# Recognition of an IraD/Gp25-like protein by a nanobody

The target was an IraD/Gp25-like domain-containing protein, possibly represented here by a single domain. Its site joined a helical face to a stretch of β-strand.

Target sequence: MMGVNAENGKSLSGRAHLRQSIRDILTTPLGSRVLRRDYGSRLPRLVDAPLNHETQIEFYAATAEALAKWEPRFRLEKVQVDRSGSGRIVLELTGVYLPDGKPIHMDGILG

Starting nanobody (VHH): EVQLLESGGGLVQPGGSLRLSCAASGRSFIVFNMAWFRQAPGKERELVSEISLLGTTYYADSVKGRFTISRDNSKNTLYLQMNSLKPEDTAVYYCNALIFKDGSLTRYWGQGTLVTVSS

The predicted pose of the binder on its target:
């Protein structure tokens, strides 16, 4: 059993599944899923906004609200928003993966 | 510095009620999500309920229908109304909040308040 798929076919840890879930929640516009219209976050509507004190509050509120609602396995501990060299908005998340109680770091969510 | 202070814990008989409160105090901060966690003896700390700044709520299955979370944003105060209490609700209850300060959003914890449900 070999090849890139066999090596990449090691079971995704629950943490890798969590990363995918968080990215999906944060990048899915509210109302975009026909069968689940409240799924997602307000972040997609904010990605073109200027980065300032007021929009930081909006980014953080959208992140905290969406994750509390849709990803209870993740305890959000810290969020920081920044702008990349390309001008795109980048979120950095730190939190706890509750099933194992260990910290996890994530970034690049809105890129 | 931001502090979270819980109150309202105590001893109550099964079937009884308690209301927990938690106030955030300090300077130059905005409170986002607030939550109640609990830790029973010999068990890990678990999420009981969380409420966002805009009022979106979450409840653990074990407390749905019995507990009600609420907040007063003008006072930065969180409440937990606990009805139909059971012995398995006995735990130290911790207030928790995501707080925006100095450009980032960070989670803060209170010291806890003990709830004992026993006859």
């Amino acid at each position: 059993m070999m090849g890139v798929n066999a090596e990449n076919g090691k079971s995704l840890s629950g943490r890798a599944h969590l990363r995918q879930s968080i990215r999906d929640i944060l990048t899915t516009p509210l109302g975009s899923r026909v069968l689940r219209r409240d799924y997602g976050s307000r972040l997609p509507r904010l990605v073109d906004a200027p980065l300032n004190h007021e929009t930081q509050i909006e980014f953080y509120a959208a992140t905290a609200e969406a994750l509390a609602k849709w990803e209870p396995r993740f305890r959000l501990e810290k969020v920081q928003v920044d702008r990349s060299g390309s001008g795109r908005i980048v979120l950095e998340l730190t939190g706890v993966y509750l099933p194992d109680g260990k910290p996890i770091h994530m970034d690049g969510i809105l890129g | 510095e931001v502090q979270l202070l819980e109150s309202g814990g105590g001893l109550v008989q099964p079937g009884g009620s308690l209301r927990l409160s938690c106030a955030a105090s300090g300077r130059s901060f905005i409170v986002f999500n607030m939550a109640w966690f609990r830790q029973a003896p010999g068990k890990e700390r678990e999420l009981v309920s969380e409420i966002s700044l805009l009022g979106t709520t979450y409840y653990a299955d074990s407390v749905k229908g019995r507990f009600t979370i609420s907040r007063d944003n003008s006072k930065n105060t969180l409440y937990l109304q606990m009805n139909s209490l059971k012995p398995e609700d006995t735990a130290v209850y911790y207030c928790n909040a995501l707080i925006f300060k100095d450009g980032s959003l960070t989670r803060y914890w209170g010291q806890g308040t003990l709830v004992t449900v026993s006859s």

Numbering runs sequentially along each chain, without an antibody scheme. The target's helical face offered nonpolar surface at Ile57, Tyr60, Ala61 and Ala64, and charges at Glu65 and Lys69. Its strand ran from Arg75 to Gln80. The binder's CDR1 and CDR2 loops met the helical face, while CDR3 bridged helix and strand.

Each step mutated the template, meaning the best design so far, and compared the variant with it. Structures and outcomes alike were computational: a prediction, not an assay, decided every comparison.

## Across helix and strand

The first step combined Phe32→Ala and Leu98→Ile. The binder's Phe32, in CDR1, had covered target Ile57, Tyr60 and Ala61, while Leu98, in CDR3, had rested against target Leu76. With these mutations, predicted binding weakened. The variant could not be placed reliably on the target. Alanine removed nonpolar surface and isoleucine moved a branch closer to the backbone, and either could have loosened the fit.

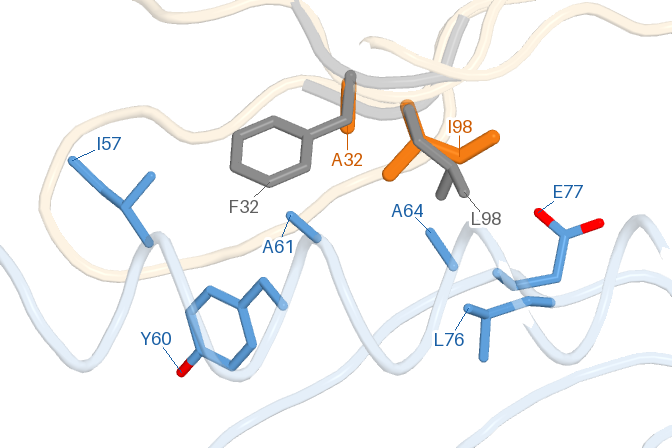
Phe32→Ala and Leu98→Ile laid onto the template's pose near target Ile57, Tyr60, Ala61 and Leu76, with old side chains gray, new ones orange and target residues blue. These views use one predicted model apiece and draw its polar contacts as dashes; only those that persist from model to model count as bonds in the text.

Next came Glu50→Tyr in CDR2 and Ser104→Gln in CDR3. Glu50 had only grazed target Ala68 and Arg75, and Ser104 had brushed target Tyr60, Lys78 and Val79. One would have expected this variant to bind more weakly than the template. Its position on the target was uncertain. Losing an acid near Arg75 may have mattered, but such light contacts explained little.

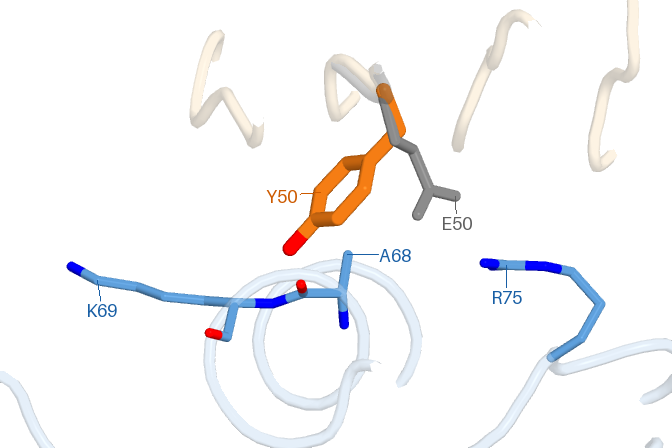
Glu50→Tyr laid onto the template's pose beside target Ala68, Lys69 and Arg75.

Phe100→Glu and Arg107→Tyr altered two CDR3 residues. Phe100 had lain against target His53, Ile57 and Tyr60. Arg107 had leaned on target Arg75 and Glu77, with hydrogen bonds to the backbones of Leu76 and Glu77. What the pair did to predicted binding was weaken it, and no dependable complex emerged. A carboxylate would plausibly suit the largely nonpolar patch poorly, though the loss of arginine could also have been responsible.

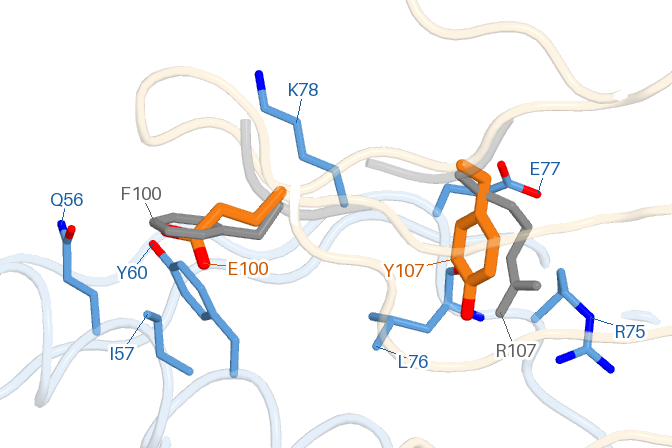
Phe100→Glu and Arg107→Tyr laid onto the template's pose near target Ile57, Tyr60, Arg75 and Glu77.

## CDR3 along the strand

Leu105→Tyr changed a residue with two roles: its side chain touched target Tyr60 and Val79, and its backbone was hydrogen-bonded to that of Val79. If this mutation were adopted, the prediction ran, the template would be the better binder. The variant's placement was doubtful. A long, rigid phenol may have been too bulky between helix and strand, straining the backbone pairing.

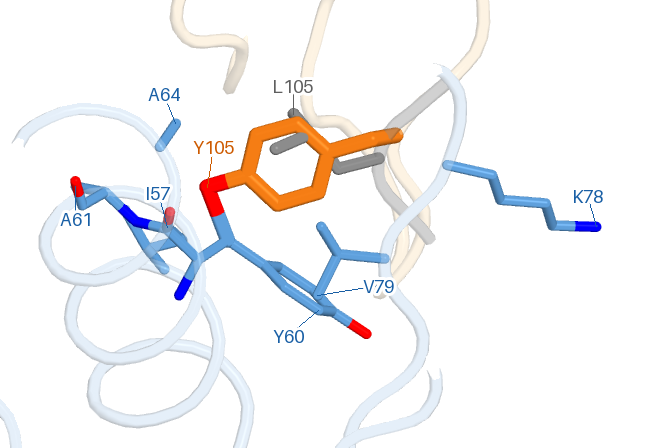
Leu105→Tyr among target Ile57, Tyr60, Ala64 and Val79.

The following step made Leu98→Phe alone, at the binder's contact with target Leu76. With phenylalanine there, modelled binding weakened, and the binder found no convincing seat. Both side chains are hydrophobic, so size or shape was the likelier difficulty.

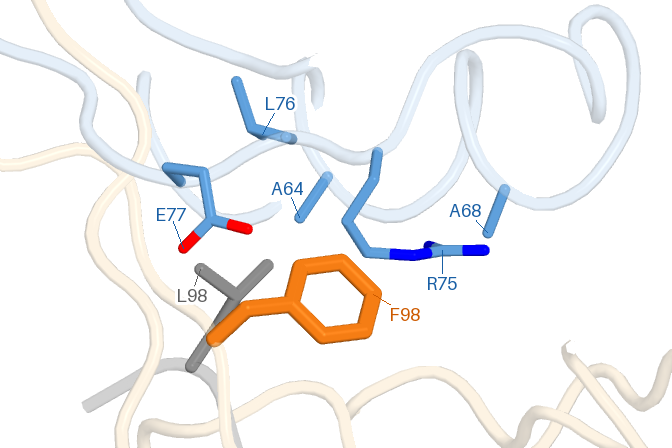
Leu98→Phe laid onto the template's pose near target Ala64, Ala68 and Leu76.

Gly103→Lys was then joined with Leu105→Phe. The backbone of Gly103 had formed a hydrogen bond to target Tyr60, and Leu105 had sat against Tyr60 and Val79. One would have expected this variant to hold the target less tightly than the template did. Its contacts could not be read with confidence. Lysine may have restricted a loop that relied on glycine's flexibility, or the ring at 105 may have crowded the strand.

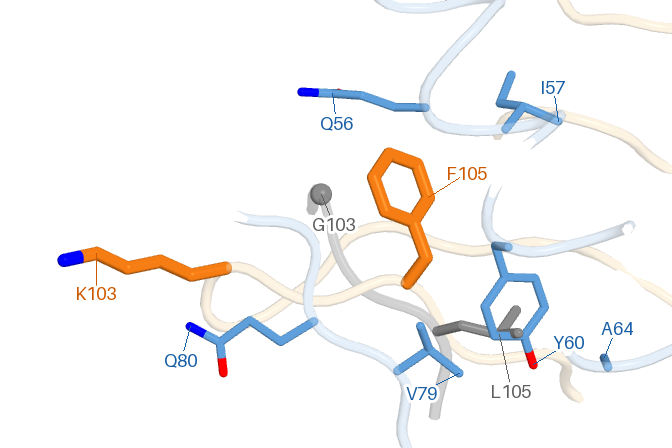
Gly103→Lys and Leu105→Phe near target Gln56, Tyr60, Val79 and Gln80.

## The three loops around the helix

In CDR1, Phe32→Leu accompanied Asn33→Pro. Phe32 had spanned target Ile57, Tyr60 and Ala61, whereas Asn33 had made glancing contact with Ala64, Glu65 and Ala68. The computed effect of the pair was to weaken binding, leaving the complex poorly defined. Proline removes a backbone NH and constrains the chain, so it may have distorted the loop, but leucine's share could not be separated.

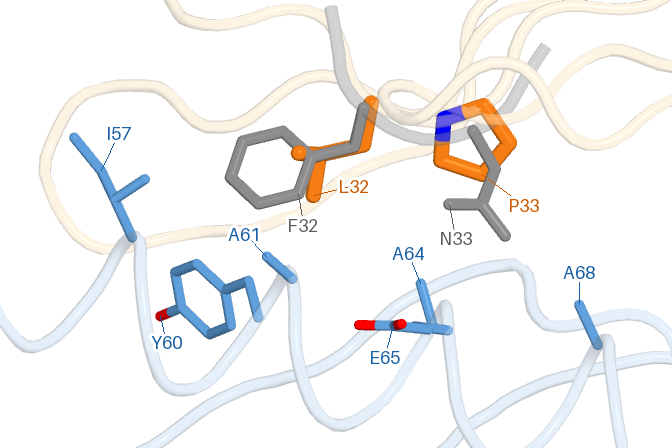
Phe32→Leu and Asn33→Pro facing target Ile57, Tyr60, Ala61, Ala64 and Glu65.

Ser52→Arg and Gly103→Tyr enlarged two small residues. Ser52, in CDR2, had just reached target Glu65, and Gly103 had its backbone bond to target Tyr60. Had both gone ahead, the template was predicted to remain the better binder. No trustworthy arrangement was found. Arginine could in principle pair with Glu65, but complementary charge helps only where the side chain fits, and either site may have lacked room.

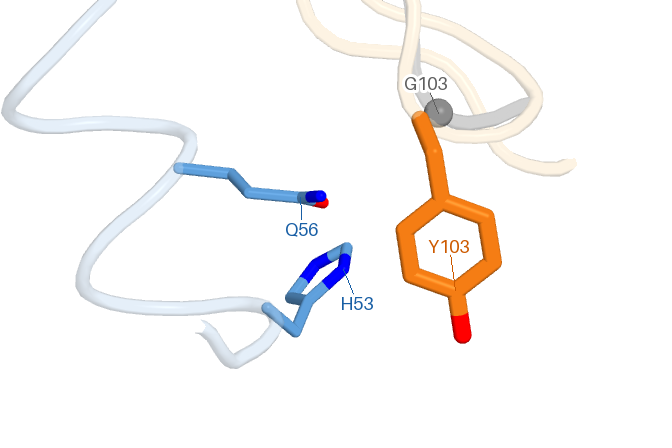
Gly103→Tyr near target His53 and Gln56.

Another step coupled Tyr58→Phe with Leu98→Asp. Tyr58, in CDR2, had no consistent contact with the target, while Leu98 adjoined target Leu76. With this pair, predicted binding fell and the docking became uncertain. Aspartate was the more natural suspect, because burying a charge against leucine costs hydration, although it was not tested alone.

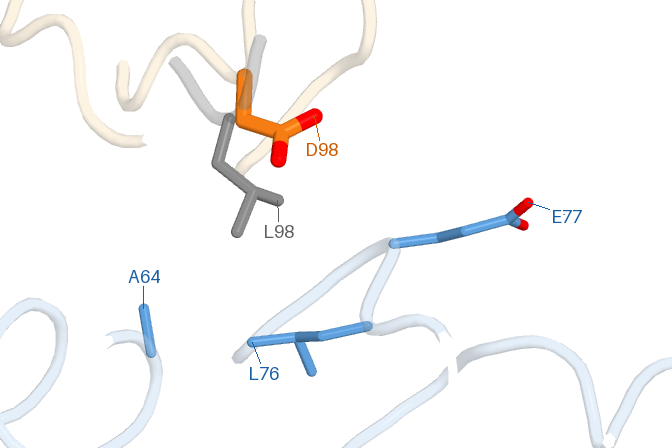
Leu98→Asp near target Ala64, Leu76 and Glu77.

Leu105→Phe was then made by itself, replacing the leucine that lay against target Tyr60 and Val79. One would have expected weaker binding from this variant than from the template. Again the binder could not be positioned securely. Since phenylalanine fared like tyrosine, the aromatic ring, more than the hydroxyl, seemed to be the obstacle.

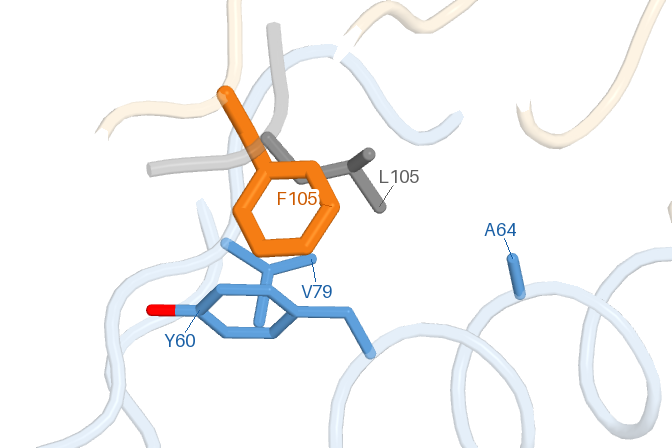
Leu105→Phe laid onto the template's pose beside target Tyr60, Ala64 and Val79.

Ser52→Thr added a methyl group to the CDR2 residue that had skimmed target Glu65. What it did to predicted binding was strengthen it greatly, and this variant became the template. Thr52 both nestled against Glu65 and formed a hydrogen bond to it. Branching probably filled a small gap and steadied the hydroxyl, without the bulk of the arginine tried earlier.

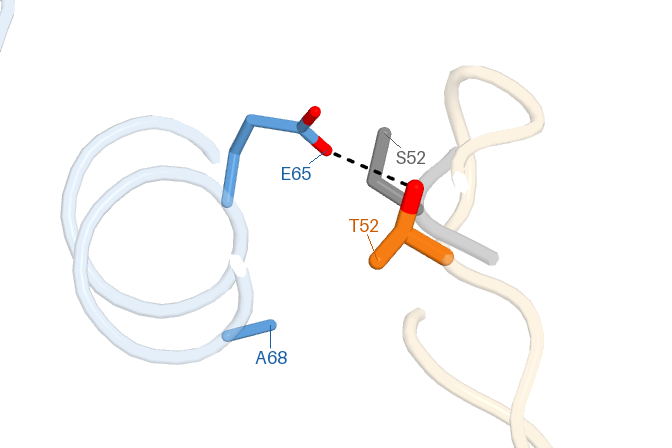
Ser52→Thr beside target Glu65 and Ala68.

## CDR3 from residue 103 to 107

On the Thr52 template, Gly103→Tyr was tried alone, at the residue whose backbone bonded to target Tyr60. If it were adopted, the template would be the better binder by prediction. Tyr103 kept the hydrogen bond and added contact with target His53, so the contacts did not explain the decline. Glycine may have allowed a loop shape that larger residues adopt less easily.

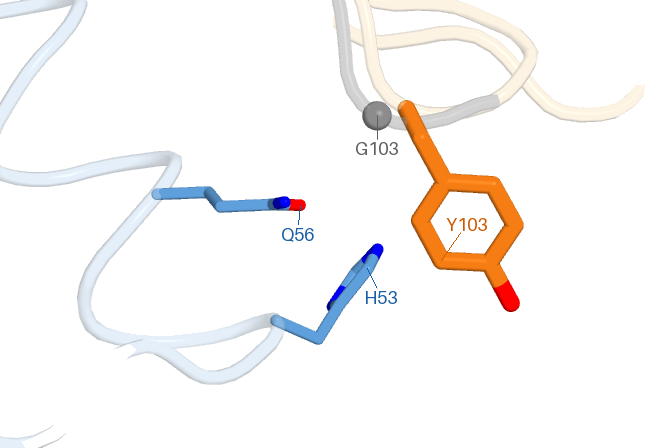
Gly103→Tyr beside target His53 and Gln56.

Ser104→Trp replaced a serine that had lightly touched target Tyr60, Lys78, Val79 and Gln80. With tryptophan, predicted binding held roughly steady, and the template was retained. The indole lay against Lys78 and Gln80. The position evidently had room, but covering flexible polar side chains probably offered little reward.

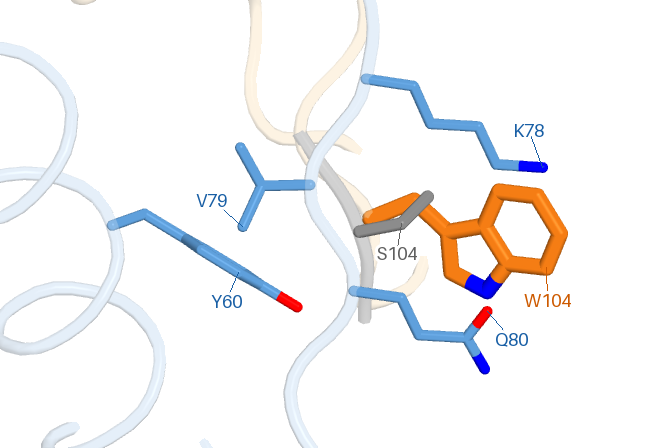
Ser104→Trp near target Tyr60, Lys78, Val79 and Gln80.

Leu105→Lys put a charge where leucine had met target Tyr60 and Val79. One would have expected this variant to bind far more weakly than the template. It yielded no credible complex. Together with the aromatic variants, this suggested a site that needed both leucine's moderate size and its nonpolar character.

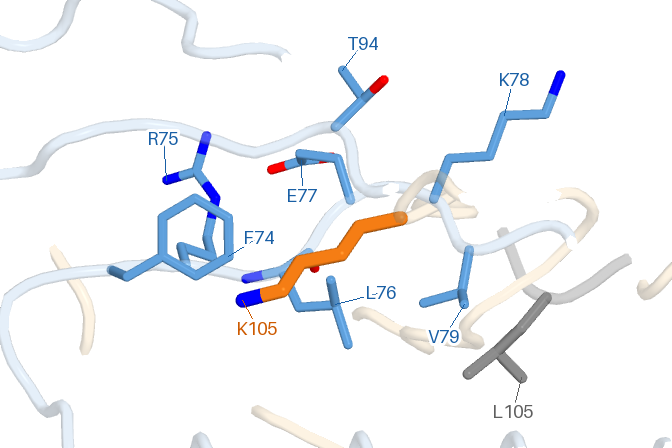
Leu105→Lys laid onto the template's pose near target Leu76, Glu77, Lys78 and Val79.

Arg107→His removed an arginine that sat close to the like charge of target Arg75, but also lay along Arg75 and Glu77 and bonded to the backbones of Leu76 and Glu77. The modelled effect was to weaken binding sharply, with the binder's placement left unresolved. Arginine's reach and hydrogen bonding apparently outweighed any repulsion, and histidine, like the earlier tyrosine, may have been unable to reproduce them.

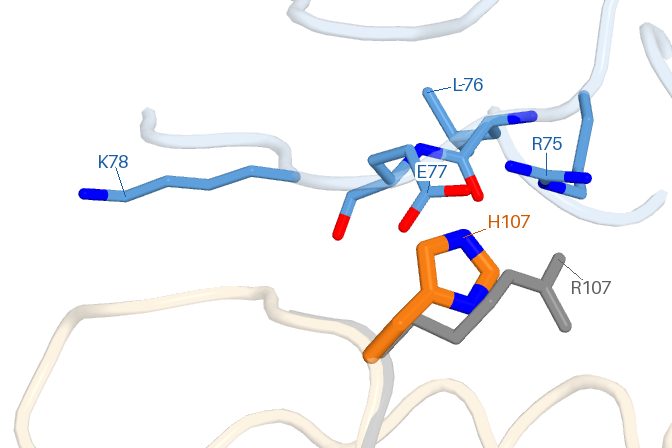
Arg107→His laid onto the template's pose along target Arg75, Leu76, Glu77 and Lys78.

## CDR1 and CDR2 on the helical face

Phe32→Ile exchanged the ring that covered target Ile57, Tyr60 and Ala61 for a branched aliphatic side chain. If it went ahead, the template was predicted to be far outperformed, and the variant took its place. Of those three contacts, Ile32 kept only Ala61. Elsewhere, the backbone of the binder's Gly103 gained a hydrogen bond to target Gln80, and its Thr106 lost contact with target Lys78. The compact residue may have let the loops settle better against the target. Alanine and leucine had been tested only alongside other mutations, so isoleucine was not shown to be unique.

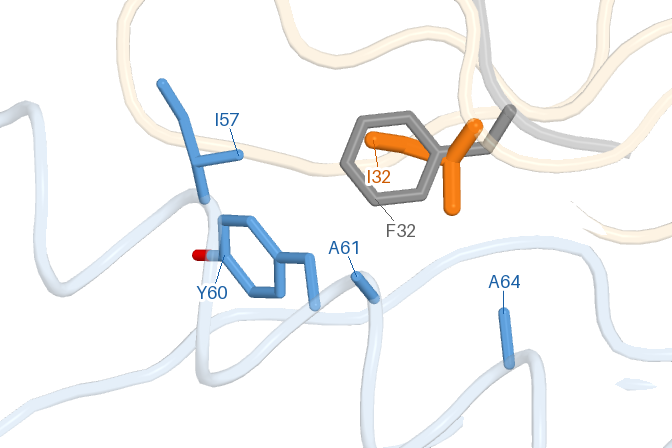
Phe32→Ile facing target Ile57, Tyr60, Ala61 and Ala64.

Asn33→Pro was next combined with Thr56→Asp. In this template, Asn33 rested on target Ala64 and bonded to its backbone, while Thr56, in CDR2, bonded to target Glu65. With both mutations, predicted binding weakened greatly, and no reliable structure of the complex remained. Proline could not donate asparagine's hydrogen bond, and aspartate would have put an acid beside an acid. Either might have sufficed.

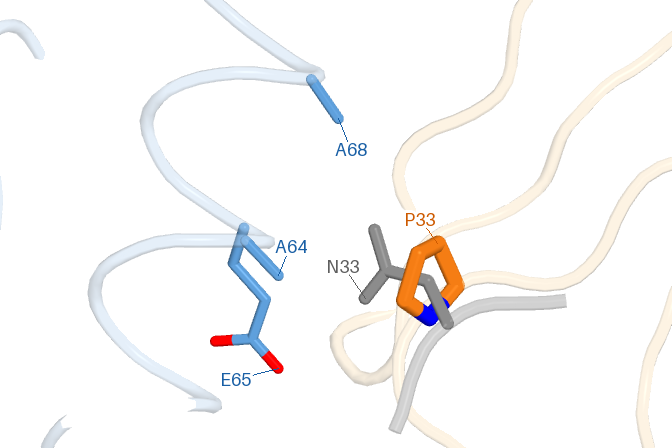
Asn33→Pro beside target Ala64, Glu65 and Ala68.

Leu54→Arg and Tyr58→Phe both altered CDR2. Leu54 had leaned against target Glu65, and Tyr58 had made no lasting contact. One would have expected this variant to bind more tightly than the template, which it replaced. Arg54 lay against target Arg42 despite their like charges, and Phe58 settled on target Ala68 and Lys69. The binder's Thr52 lost its hydrogen bond to Glu65 but stayed in contact. Arginines can stack, and a phenyl ring suits alanine and the aliphatic stem of lysine, so either mutation could have contributed.

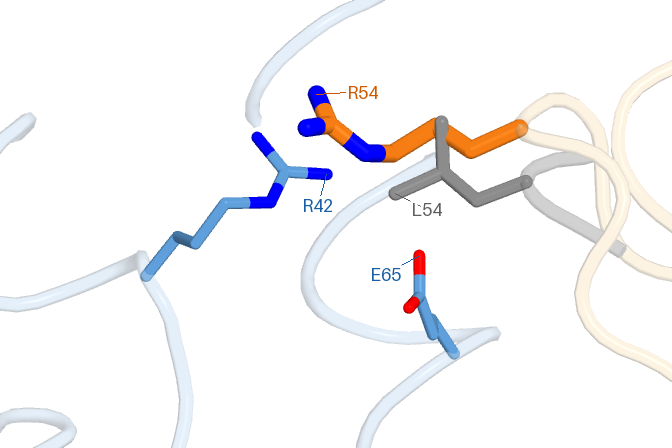
Leu54→Arg near target Arg42 and Glu65.

## The assembled interface

The best design carried Phe32→Ile, Ser52→Thr, Leu54→Arg and Tyr58→Phe. It was predicted to bind far better than the starting nanobody, with a confidently modelled interface.

Final sequence: EVQLLESGGGLVQPGGSLRLSCAASGRSFIVINMAWFRQAPGKERELVSEITLRGTTFYADSVKGRFTISRDNSKNTLYLQMNSLKPEDTAVYYCNALIFKDGSLTRYWGQGTLVTVSS

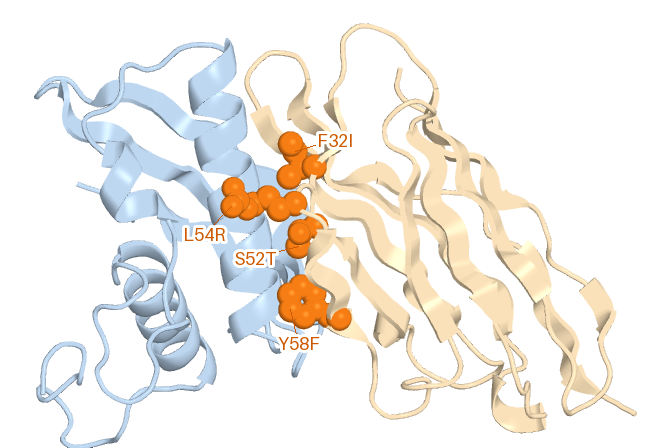
The final complex, with the target pale blue, the binder pale orange and side chains that differ from the start as orange spheres.

Along the target's strand, the predictions favored the original CDR3. The binder's Leu98 met Leu76, Leu105 fitted against Tyr60 and Val79, and Arg107 bonded to the strand's backbone, while framework Phe37 and Trp109 flanked target Arg75. Gly103 bonded to target Tyr60 and Gln80, and Phe100 covered the helical patch around Ile57, although its replacement was never tested alone.

On the helical face, the predictions favored compact, β-branched residues: Ile32 against target Ala61 and Thr52 against Glu65. Asn33 supplied a hydrogen bond to the backbone of target Ala64, and Arg54 with Phe58, supported only as a pair, extended the interface to target Arg42, Ala68 and Lys69.

The predictions argued against aromatic rings at binder positions 98, 103 and 105, lysine at 105 and histidine at 107. Less directly, they disfavored proline at 33 and acids at 56, 98 and 100. Bulk at 104 was tolerated without benefit. Overall, they favored close fit and preserved backbone hydrogen bonds over larger side chains or the removal of like-charge neighbors.